The target is an acetyltransferase from Enterococcus.

Target sequence: MEIREAKAEDLQQINLLFQTAKGVPTVKIKEYDLQNPTRISVVAEVKQSNGTPKLIAFGQAFQIDKTVGIRSGKLVEKVFIAIEEEEKVQTEFIKYWLLAAKKRKIADFFIDLL

Starting nanobody (VHH), numbered sequentially along the chain: EVQVVESGGGLVQPGGSLRLSCAASGFTFTPSSNWIAWYRQAPGNQHERVAIILSDGFTDYPDSVKGRFTISRDNAKNTGYLQMNSLKSEDTAVYYCARITRSRARLSFVIYWGQGTQVTVSS

Modelled complex:
């Protein structure tokens, strides 16, 4: 399983994840959502038995409370969906965002607690 | 009903140590789907996360406490711990334990808070 930044070419598979998961509100992710500089978008990718890649999860964390012209504040998870390995993928996405917050010098990564 | 209870707070001199405990009960899911975090709040400030431990044992700390605080857990006892060493006056705050899990009905986490335990570092 590989955890990596979401790309525009992932859009079709990302949106299929939301269609596959029952009980989740219908969400349509667009290219400009992935390109938004205040968001960190991530996918989980696995190889299928035939060797082709498949997305099993998507998530976005949002940078909020930033000062104008400075990328600071806090990073908050707002979107998470997984069709397989939900607990493992969730753990790996949090690690990804914790590292990303440090690299971007965002004050802290918060799970939305308030 | 989920209950989360902190203990182990108190008054300590600078340079001293405290060990906080976070006991939980009433969970109907495995401890491996349950993350533990410690937050603190001094009067007039926002909550600050001081430690997190994920289900696989991964830990993270802000620079203000890194090297001094250690989070751990005992899944058999459904209890988390925060070992606080080399305490400073700036560590004075109410410390809250948070137990974190995923809600399948929402695209977000469900958090169970304790009521807090006071830590006071003073000469």
């Amino acid at each position: 399983m590989e955890i990596r930044e979401a790309k525009a070419e992932d859009l079709q598979q990302i949106n299929l994840l939301f269609q596959t998961a029952k009980g989740v509100p219908t969400v349509k992710i667009k290219e400009y959502d992935l390109q938004n500089p205040t968001r960190i978008s991530v996918v989980a990718e696995v190889k299928q038995s035939n060797g082709t890649p498949k997305l099993i999860a998507f998530g976005q964390a949002f940078q909020i409370d930033k000062t104008v012209g400075i990328r600071s504040g806090k990073l908050v998870e707002k979107v998470f969906i997984a069709i397989e390995e939900e607990e493992k993928v969730q753990t790996e996405f949090i690690k990804y965002w914790l590292l990303a917050a440090k690299k971007r010098k965002i004050a802290d990564f918060f799970i939305d607690l308030l | 009903e989920v209950q989360v209870v902190e203990s182990g707070g108190g008054l300590v001199q600078p340079g001293g140590s405290l060990r906080l405990s976070c006991a939980a009960s009433g969970f109907t899911f495995t401890p491996s789907s349950n993350w533990i975090a410690w937050y603190r709040q001094a009067p007039g400030n926002q909550h600050e996360r001081v430690a997190i431990i994920l289900s696989d044992g991964f830990t993270d700390y802000p620079d203000s406490v890194k090297g001094r605080f250690t989070i751990s857990r005992d899944n058999a006892k459904n209890t988390g711990y925060l070992q606080m060493n080399s305490l400073k006056s700036e560590d004075t705050a109410v410390y809250y334990c948070a137990r974190i899990t995923r809600s399948r009905a929402r695209l977000s986490f469900v958090i169970y808070w304790g009521q807090g335990t006071q830590v006071t570092v003073s000469s």

Every structure and effect described here comes from a computed prediction of the complex, not from measurement.

## Design 1: I111A

The mutation I111A shortens a side chain in the binder's CDR3, and its predicted effect is strongly positive. The isoleucine rests against target L113, whereas the alanine makes a backbone-to-backbone hydrogen bond with target K74.

The binder shifts, so that its R102 and L107 both hydrogen-bond to the backbone of target F80, and L107 meets target F18. In exchange, binder W35, F58 and R102 lose contact with target I111, L98 and Q90, respectively. The smaller side chain probably lets CDR3 settle against the target's backbone. This design becomes the baseline.

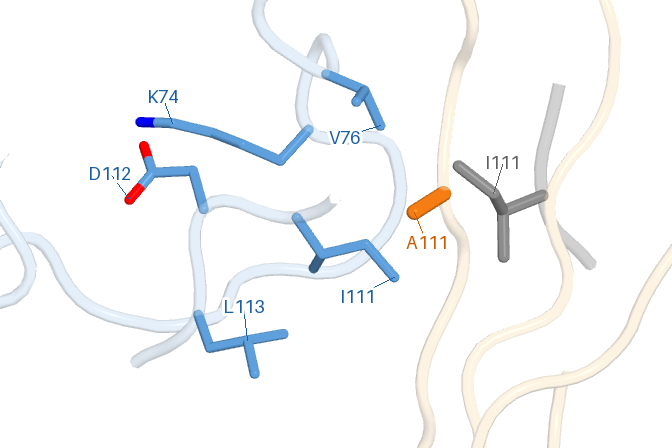
I111A is shown with the old side chain in gray, the new one in orange, and target K74, V76, I111, D112 and L113 in blue. Each close-up shows one of several predicted models, with close polar atoms joined by dashes; the description keeps to bonds found in a majority of the models.

## Design 2: L107G

Removing a CDR3 side chain with L107G is expected to reduce affinity. In the baseline, the leucine lies against a hydrophobic patch of target F18, V24, P25 and V27, while its backbone bonds to that of target F80. Glycine only grazes target E77, F80 and Q90. The pose shifts, and the losses include the salt bridge from binder R104 to target E86. The leucine appears to anchor the loop, and it is retained.

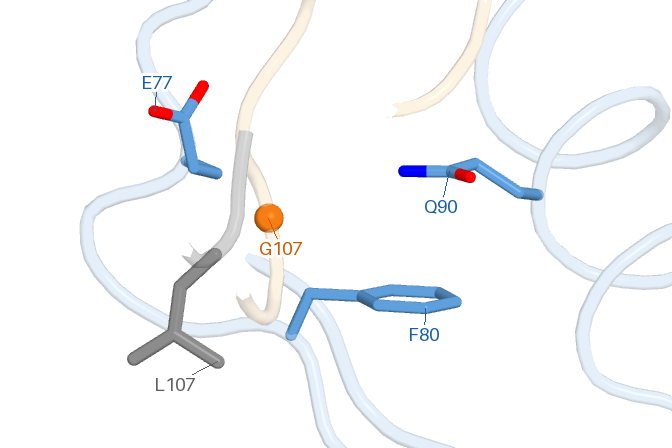
L107G is shown near target E77, F80 and Q90, with the old binder laid onto the new pose.

## Design 3: D56M

In CDR2, D56M has a negative predicted effect. The aspartate touches target T91 and forms a salt bridge with K95, although it also sits near the like charge of E92. Methionine instead contacts target E87 and K88, in a shifted pose that separates binder L54 from target K95. The salt bridge seems to be worth more than relief from the nearby repulsion, so D56 stays.

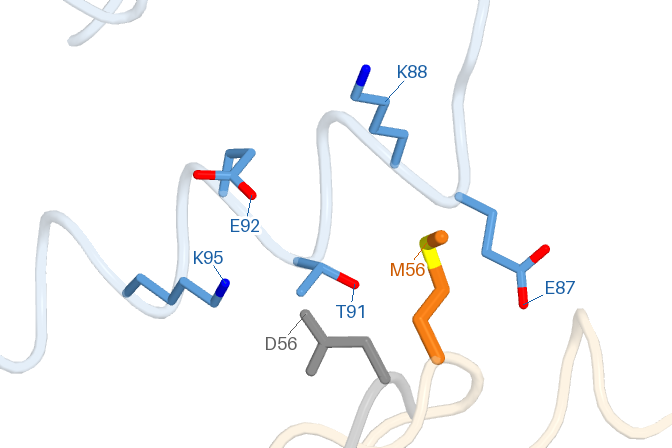
D56M is shown with target E87, K88, T91, E92 and K95.

## Design 4: Y112T

The predicted effect of Y112T, at the end of CDR3, is negative. The tyrosine lies against target G73, while threonine finds no lasting partner. Glycine leaves the backbone exposed, and a broad ring plausibly covers that surface where a short side chain cannot. New contacts elsewhere, including binder D60 with target L98, do not compensate, and the baseline stands.

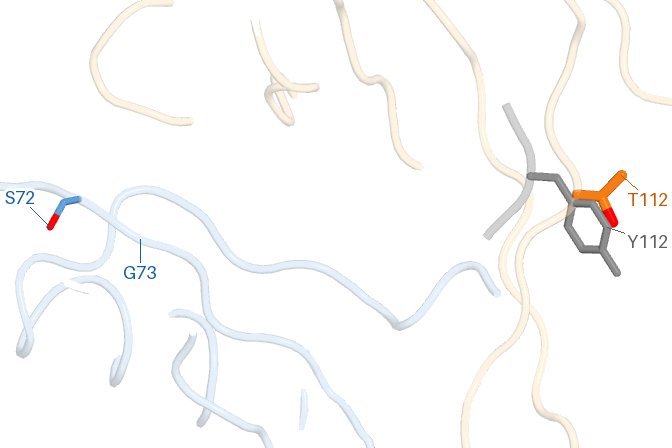
Y112T is shown beside target S72 and G73.

## Design 5: S33T

S33T adds a methyl group in CDR1 and leaves predicted affinity about the same. The serine only brushes target E87 and Q90. Threonine rests against E87 and hydrogen-bonds to Q90 through its own backbone. These extra contacts bring no evident advantage, and the mutation is not carried forward.

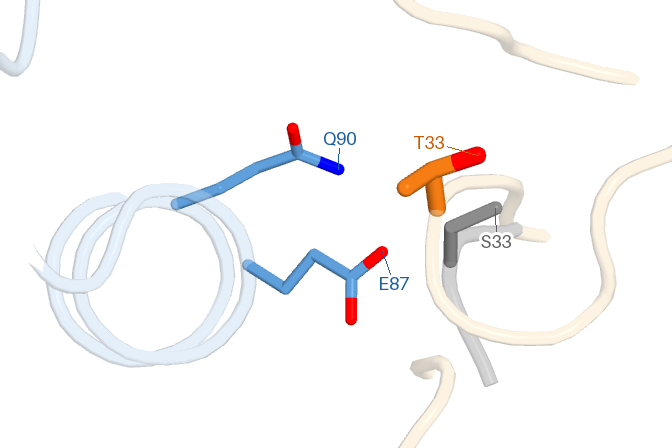
S33T is shown with target E87 and Q90.

## Design 6: V110E

Placing a charge in CDR3 with V110E is expected to reduce affinity. The valine makes only glancing contact with target K74 and V76, and the glutamate has no steady contact at all. The binder moves, however, and its L107 loses target F18 and P25. A residue with little direct contact may thus matter through the way it positions its neighbors. The baseline keeps valine.

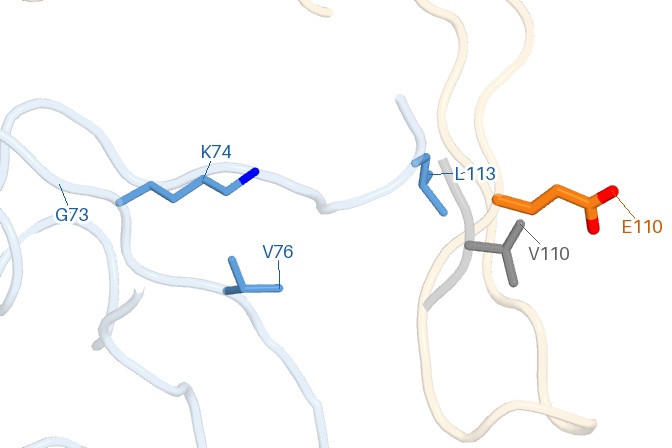
V110E is shown with target G73, K74, V76 and L113.

## Design 7: S33R

The CDR1 mutation S33R is predicted to be roughly neutral. Where serine skims the surface, arginine lies along target E87 and forms a salt bridge with it. The cost of ordering a long side chain and stripping water from both charges may cancel the attraction. As with threonine, closer contact here brings no benefit, and serine remains.

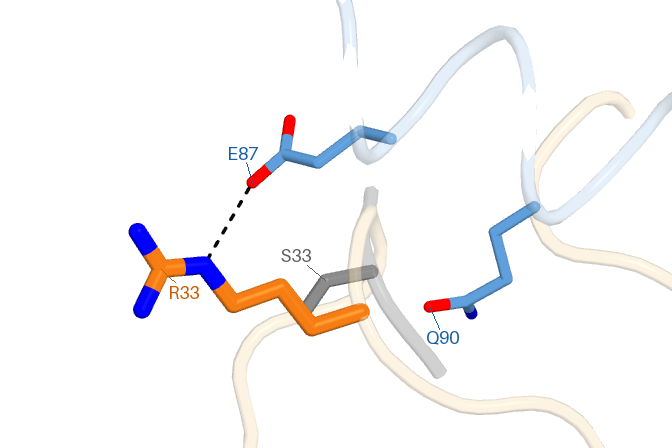
S33R is shown beside target E87 and Q90.

## Design 8: A111F

A111F puts an aromatic ring into CDR3, and the predicted effect is strongly negative. The alanine's backbone bonds to that of target K74, but the phenylalanine variant cannot be placed reliably on the target, so its contacts are unknown. Since alanine outperforms both isoleucine and phenylalanine, the likely explanation is that this close backbone approach leaves little room for a side chain. Alanine is kept.

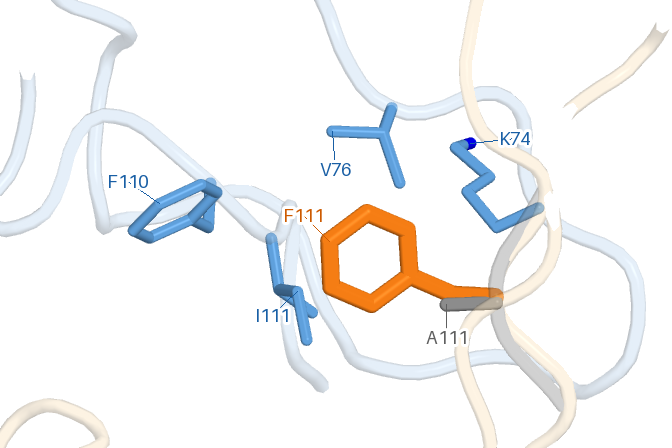
The A111F variant is laid onto the earlier design's pose, with target K74, V76, F110 and I111.

## Design 9: W35Q

Little change in affinity is expected from W35Q in CDR1. The tryptophan sits against target Q90 and I94, whereas glutamine only lightly touches these residues and T91. Meanwhile, binder F109 gains contact with target W97, which may offset the loss. The large ring appears dispensable, but replacing it offers no gain, so the baseline is unchanged.

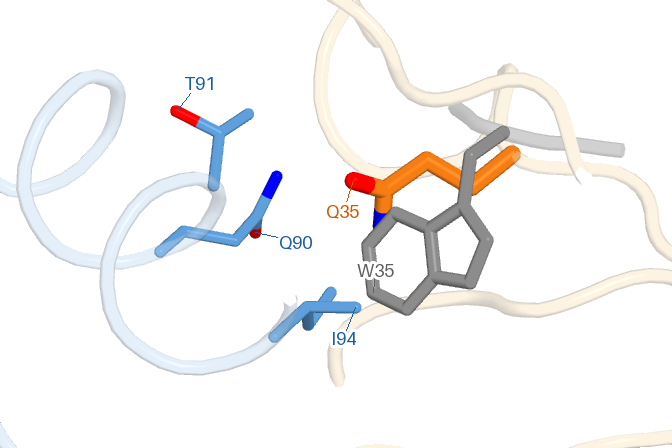
W35Q is shown with target Q90, T91 and I94.

## Design 10: L107W

Enlarging the CDR3 leucine with L107W has a negative predicted effect. Tryptophan preserves the backbone bond to target F80 and the contact with V24, but it trades F18, P25 and V27 for I81. Binder R102 also loses its hydrogen bond to target F80. Taken with the glycine result, this suggests that the hydrophobic patch needs a side chain of matching size. Leucine stays.

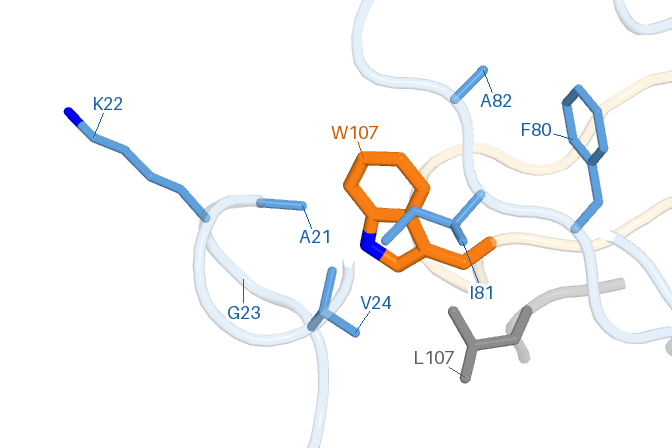
L107W is shown among target residues including K22, V24, F80 and I81.

## Design 11: L54V

The conservative CDR2 mutation L54V is expected to reduce affinity. Leucine spans T91, I94 and K95 on a target helix, while valine reaches only I94. Valine is one carbon shorter and branches closer to the backbone, so it probably lacks the reach to cover adjacent helical turns. The mutation is set aside.

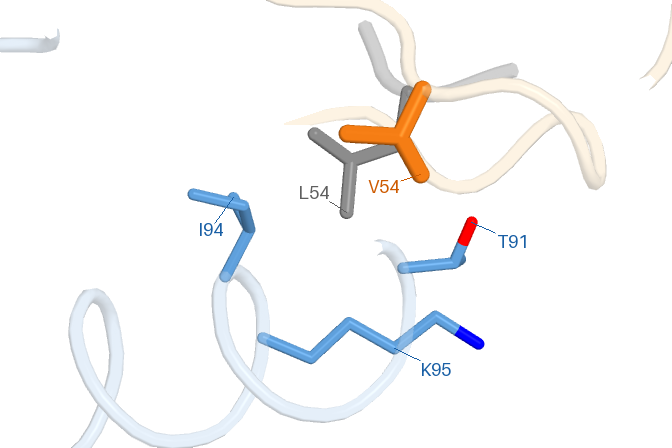
L54V is shown with target T91, I94 and K95.

## Design 12: S108G

S108G, in CDR3, has essentially no predicted effect. The serine contacts target L75 and hydrogen-bonds to the backbone of V76 and K78. Glycine has no side chain to offer, yet it bonds to target K78 through its own backbone. That pairing may be enough to hold this part of the loop. With nothing gained, the baseline retains serine.

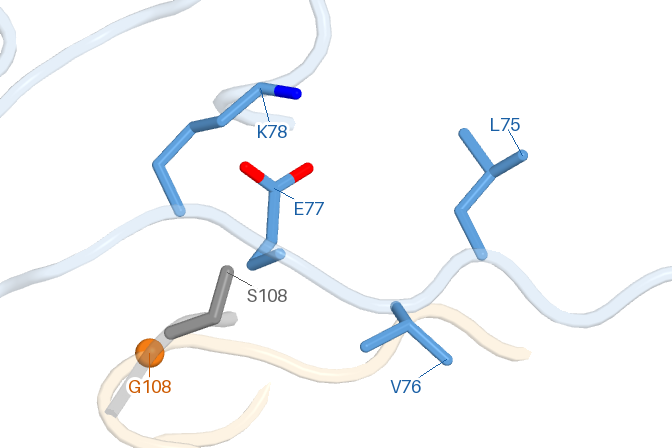
S108G is shown alongside target L75, V76, E77 and K78.

## Design 13: S108W

At the same CDR3 position, the predicted effect of S108W is negative. Tryptophan leans against target E77 and K78 but makes none of the serine's hydrogen bonds, and neighboring binder F109 loses contact with target F80. Serine and glycine both allow a bond to the target backbone, which a bulky ring seems to prevent. The mutation is dropped.

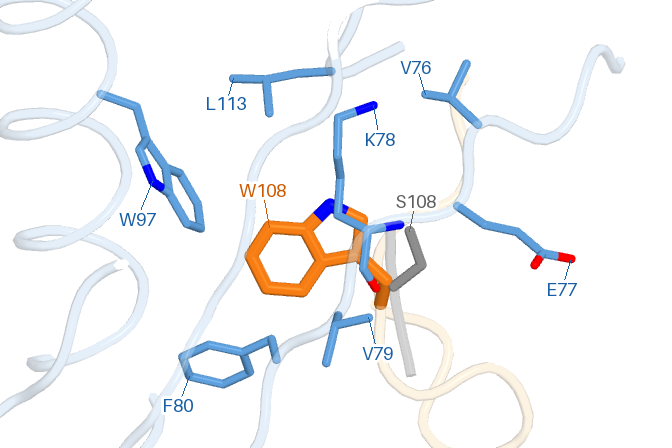
S108W is shown with target V76 through F80, W97 and L113.

## Design 14: F58M

F58M exchanges a CDR2 ring for a flexible chain and is expected to reduce affinity. Both side chains lie against target K95, so the contacts do not explain the difference. A rigid, flat ring may cover the lysine's hydrocarbon stem better, but this is conjecture. Phenylalanine is retained.

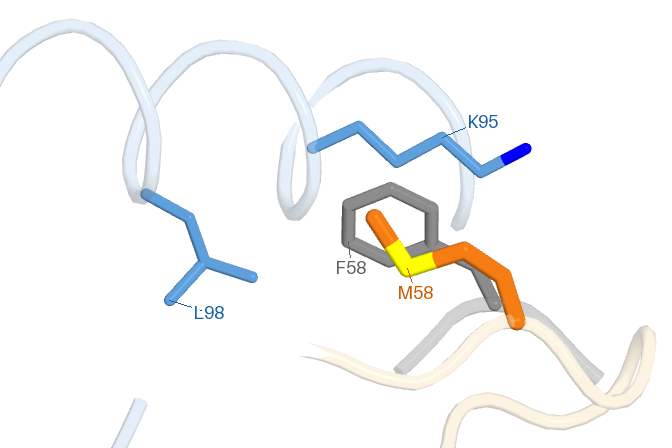
F58M is shown with target K95 and L98.

## Design 15: A105Y

For A105Y, in the middle of CDR3, the predicted effect is negative. Neither residue engages the target much: alanine grazes P25 and tyrosine grazes G23. Elsewhere, binder R102 and F109 both lose their hold on target F80, although they gain target Q90 and I111, respectively. The larger residue may disturb the loop's fit around F80, and the baseline keeps alanine.

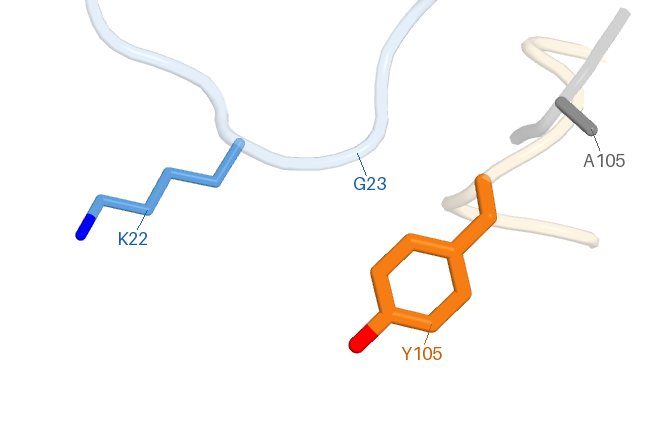
A105Y is shown near target K22 and G23.

## Design 16: R102Y

The CDR3 mutation R102Y is expected to enhance affinity. The arginine lies against target F80, hydrogen-bonds to its backbone and forms a salt bridge with E86. Tyrosine gives up the salt bridge but keeps a bond to the F80 backbone, and it fits against target F80, E86 and Q90.

Binder R104 also gains contact with target V24, while binder S55 loses its hydrogen bond to target T91. A rigid ring with a polar tip seems to suit this site, filling the space between strand and helix while still supplying a hydrogen bond. This design, carrying I111A and R102Y, becomes the baseline.

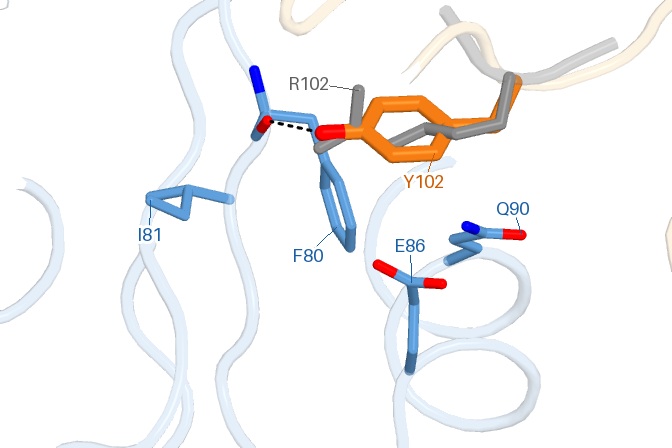
R102Y is shown with target F80, I81, E86 and Q90.

## Design 17: L107F

Against the new baseline, L107F in CDR3 has a negative predicted effect. Leucine here contacts target F18, V24, P25 and I81. Phenylalanine keeps I81 and the backbone bond to F80, but it exchanges the rest of the patch for target K22. Binder R104 also loses target V24. Both aromatic replacements miss F18 and P25, which suggests that shape matters as well as hydrophobicity. Leucine is kept.

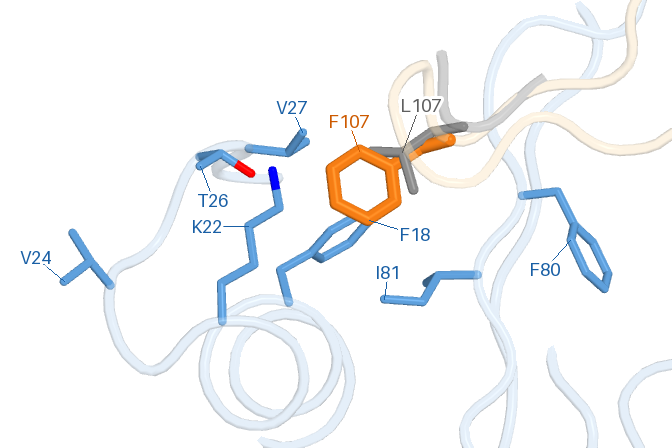
L107F is shown among target residues including F18, K22, V24, F80 and I81.

## Design 18: Y102F

Removing the hydroxyl from the CDR3 tyrosine with Y102F is expected to reduce affinity. Phenylalanine still meets target F80 and Q90, but it loses the hydrogen bond to the F80 backbone and the contact with E86. Because the two residues differ only in the hydroxyl, the comparison points to that group as part of tyrosine's advantage. Tyrosine stays.

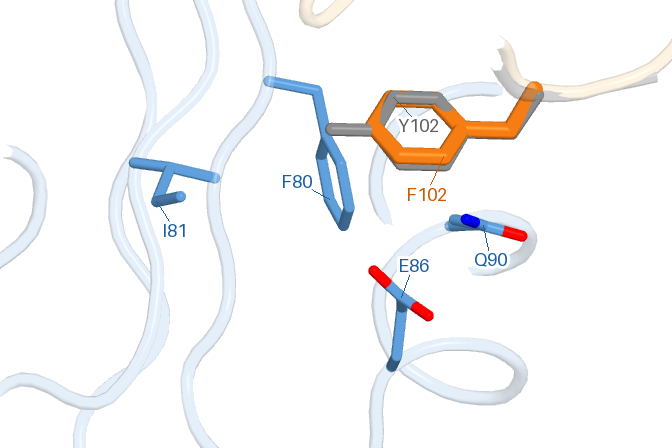
Y102F is shown with target F80, I81, E86 and Q90.

## What the target favors

The best of the series is design 16, which combines I111A and R102Y and is predicted to bind far better than the starting nanobody. Its modelled interface is moderately confident.

Final sequence: EVQVVESGGGLVQPGGSLRLSCAASGFTFTPSSNWIAWYRQAPGNQHERVAIILSDGFTDYPDSVKGRFTISRDNAKNTGYLQMNSLKSEDTAVYYCARITYSRARLSFVAYWGQGTQVTVSS

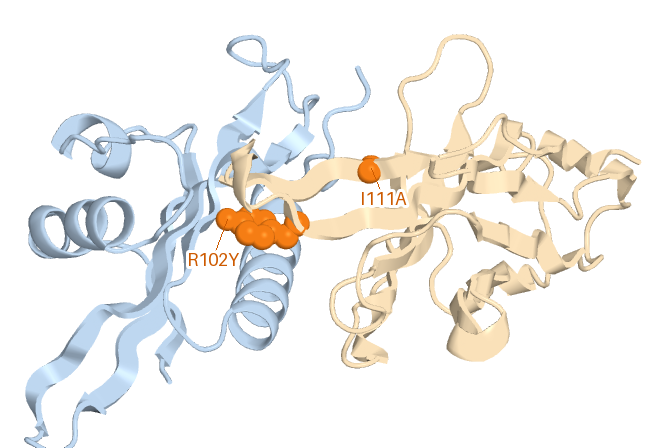
The whole final complex is shown with the target in pale blue, the binder in pale orange, and the side chains that differ from the start as orange spheres.

The predictions favor a CDR3 that lies close along the target strand around F80. At binder position 102 they prefer tyrosine, which combines ring contacts with a hydrogen bond to the target backbone. At 107 they prefer leucine, which fits the patch around target F18, V24 and P25 better than glycine or either aromatic residue tried. Small residues are favored nearby, with alanine at binder position 111 and serine or glycine at 108. Binder F109 bridges the target strand and helix, although no mutation tests it.

Along the target helix bearing T91, I94 and K95, the predictions favor the reach of binder L54, the negative charge of D56 and the ring of F58. CDR1 appears more tolerant, since neither added contacts at position 33 nor reduced contacts at 35 make much difference.

The predictions argue against bulky residues at binder positions 105, 108 and especially 111, glutamate at 110, and threonine in place of the ring at 112. Overall, they favor side chains that fit their local surface while leaving CDR3 free to hydrogen-bond to the target's backbone.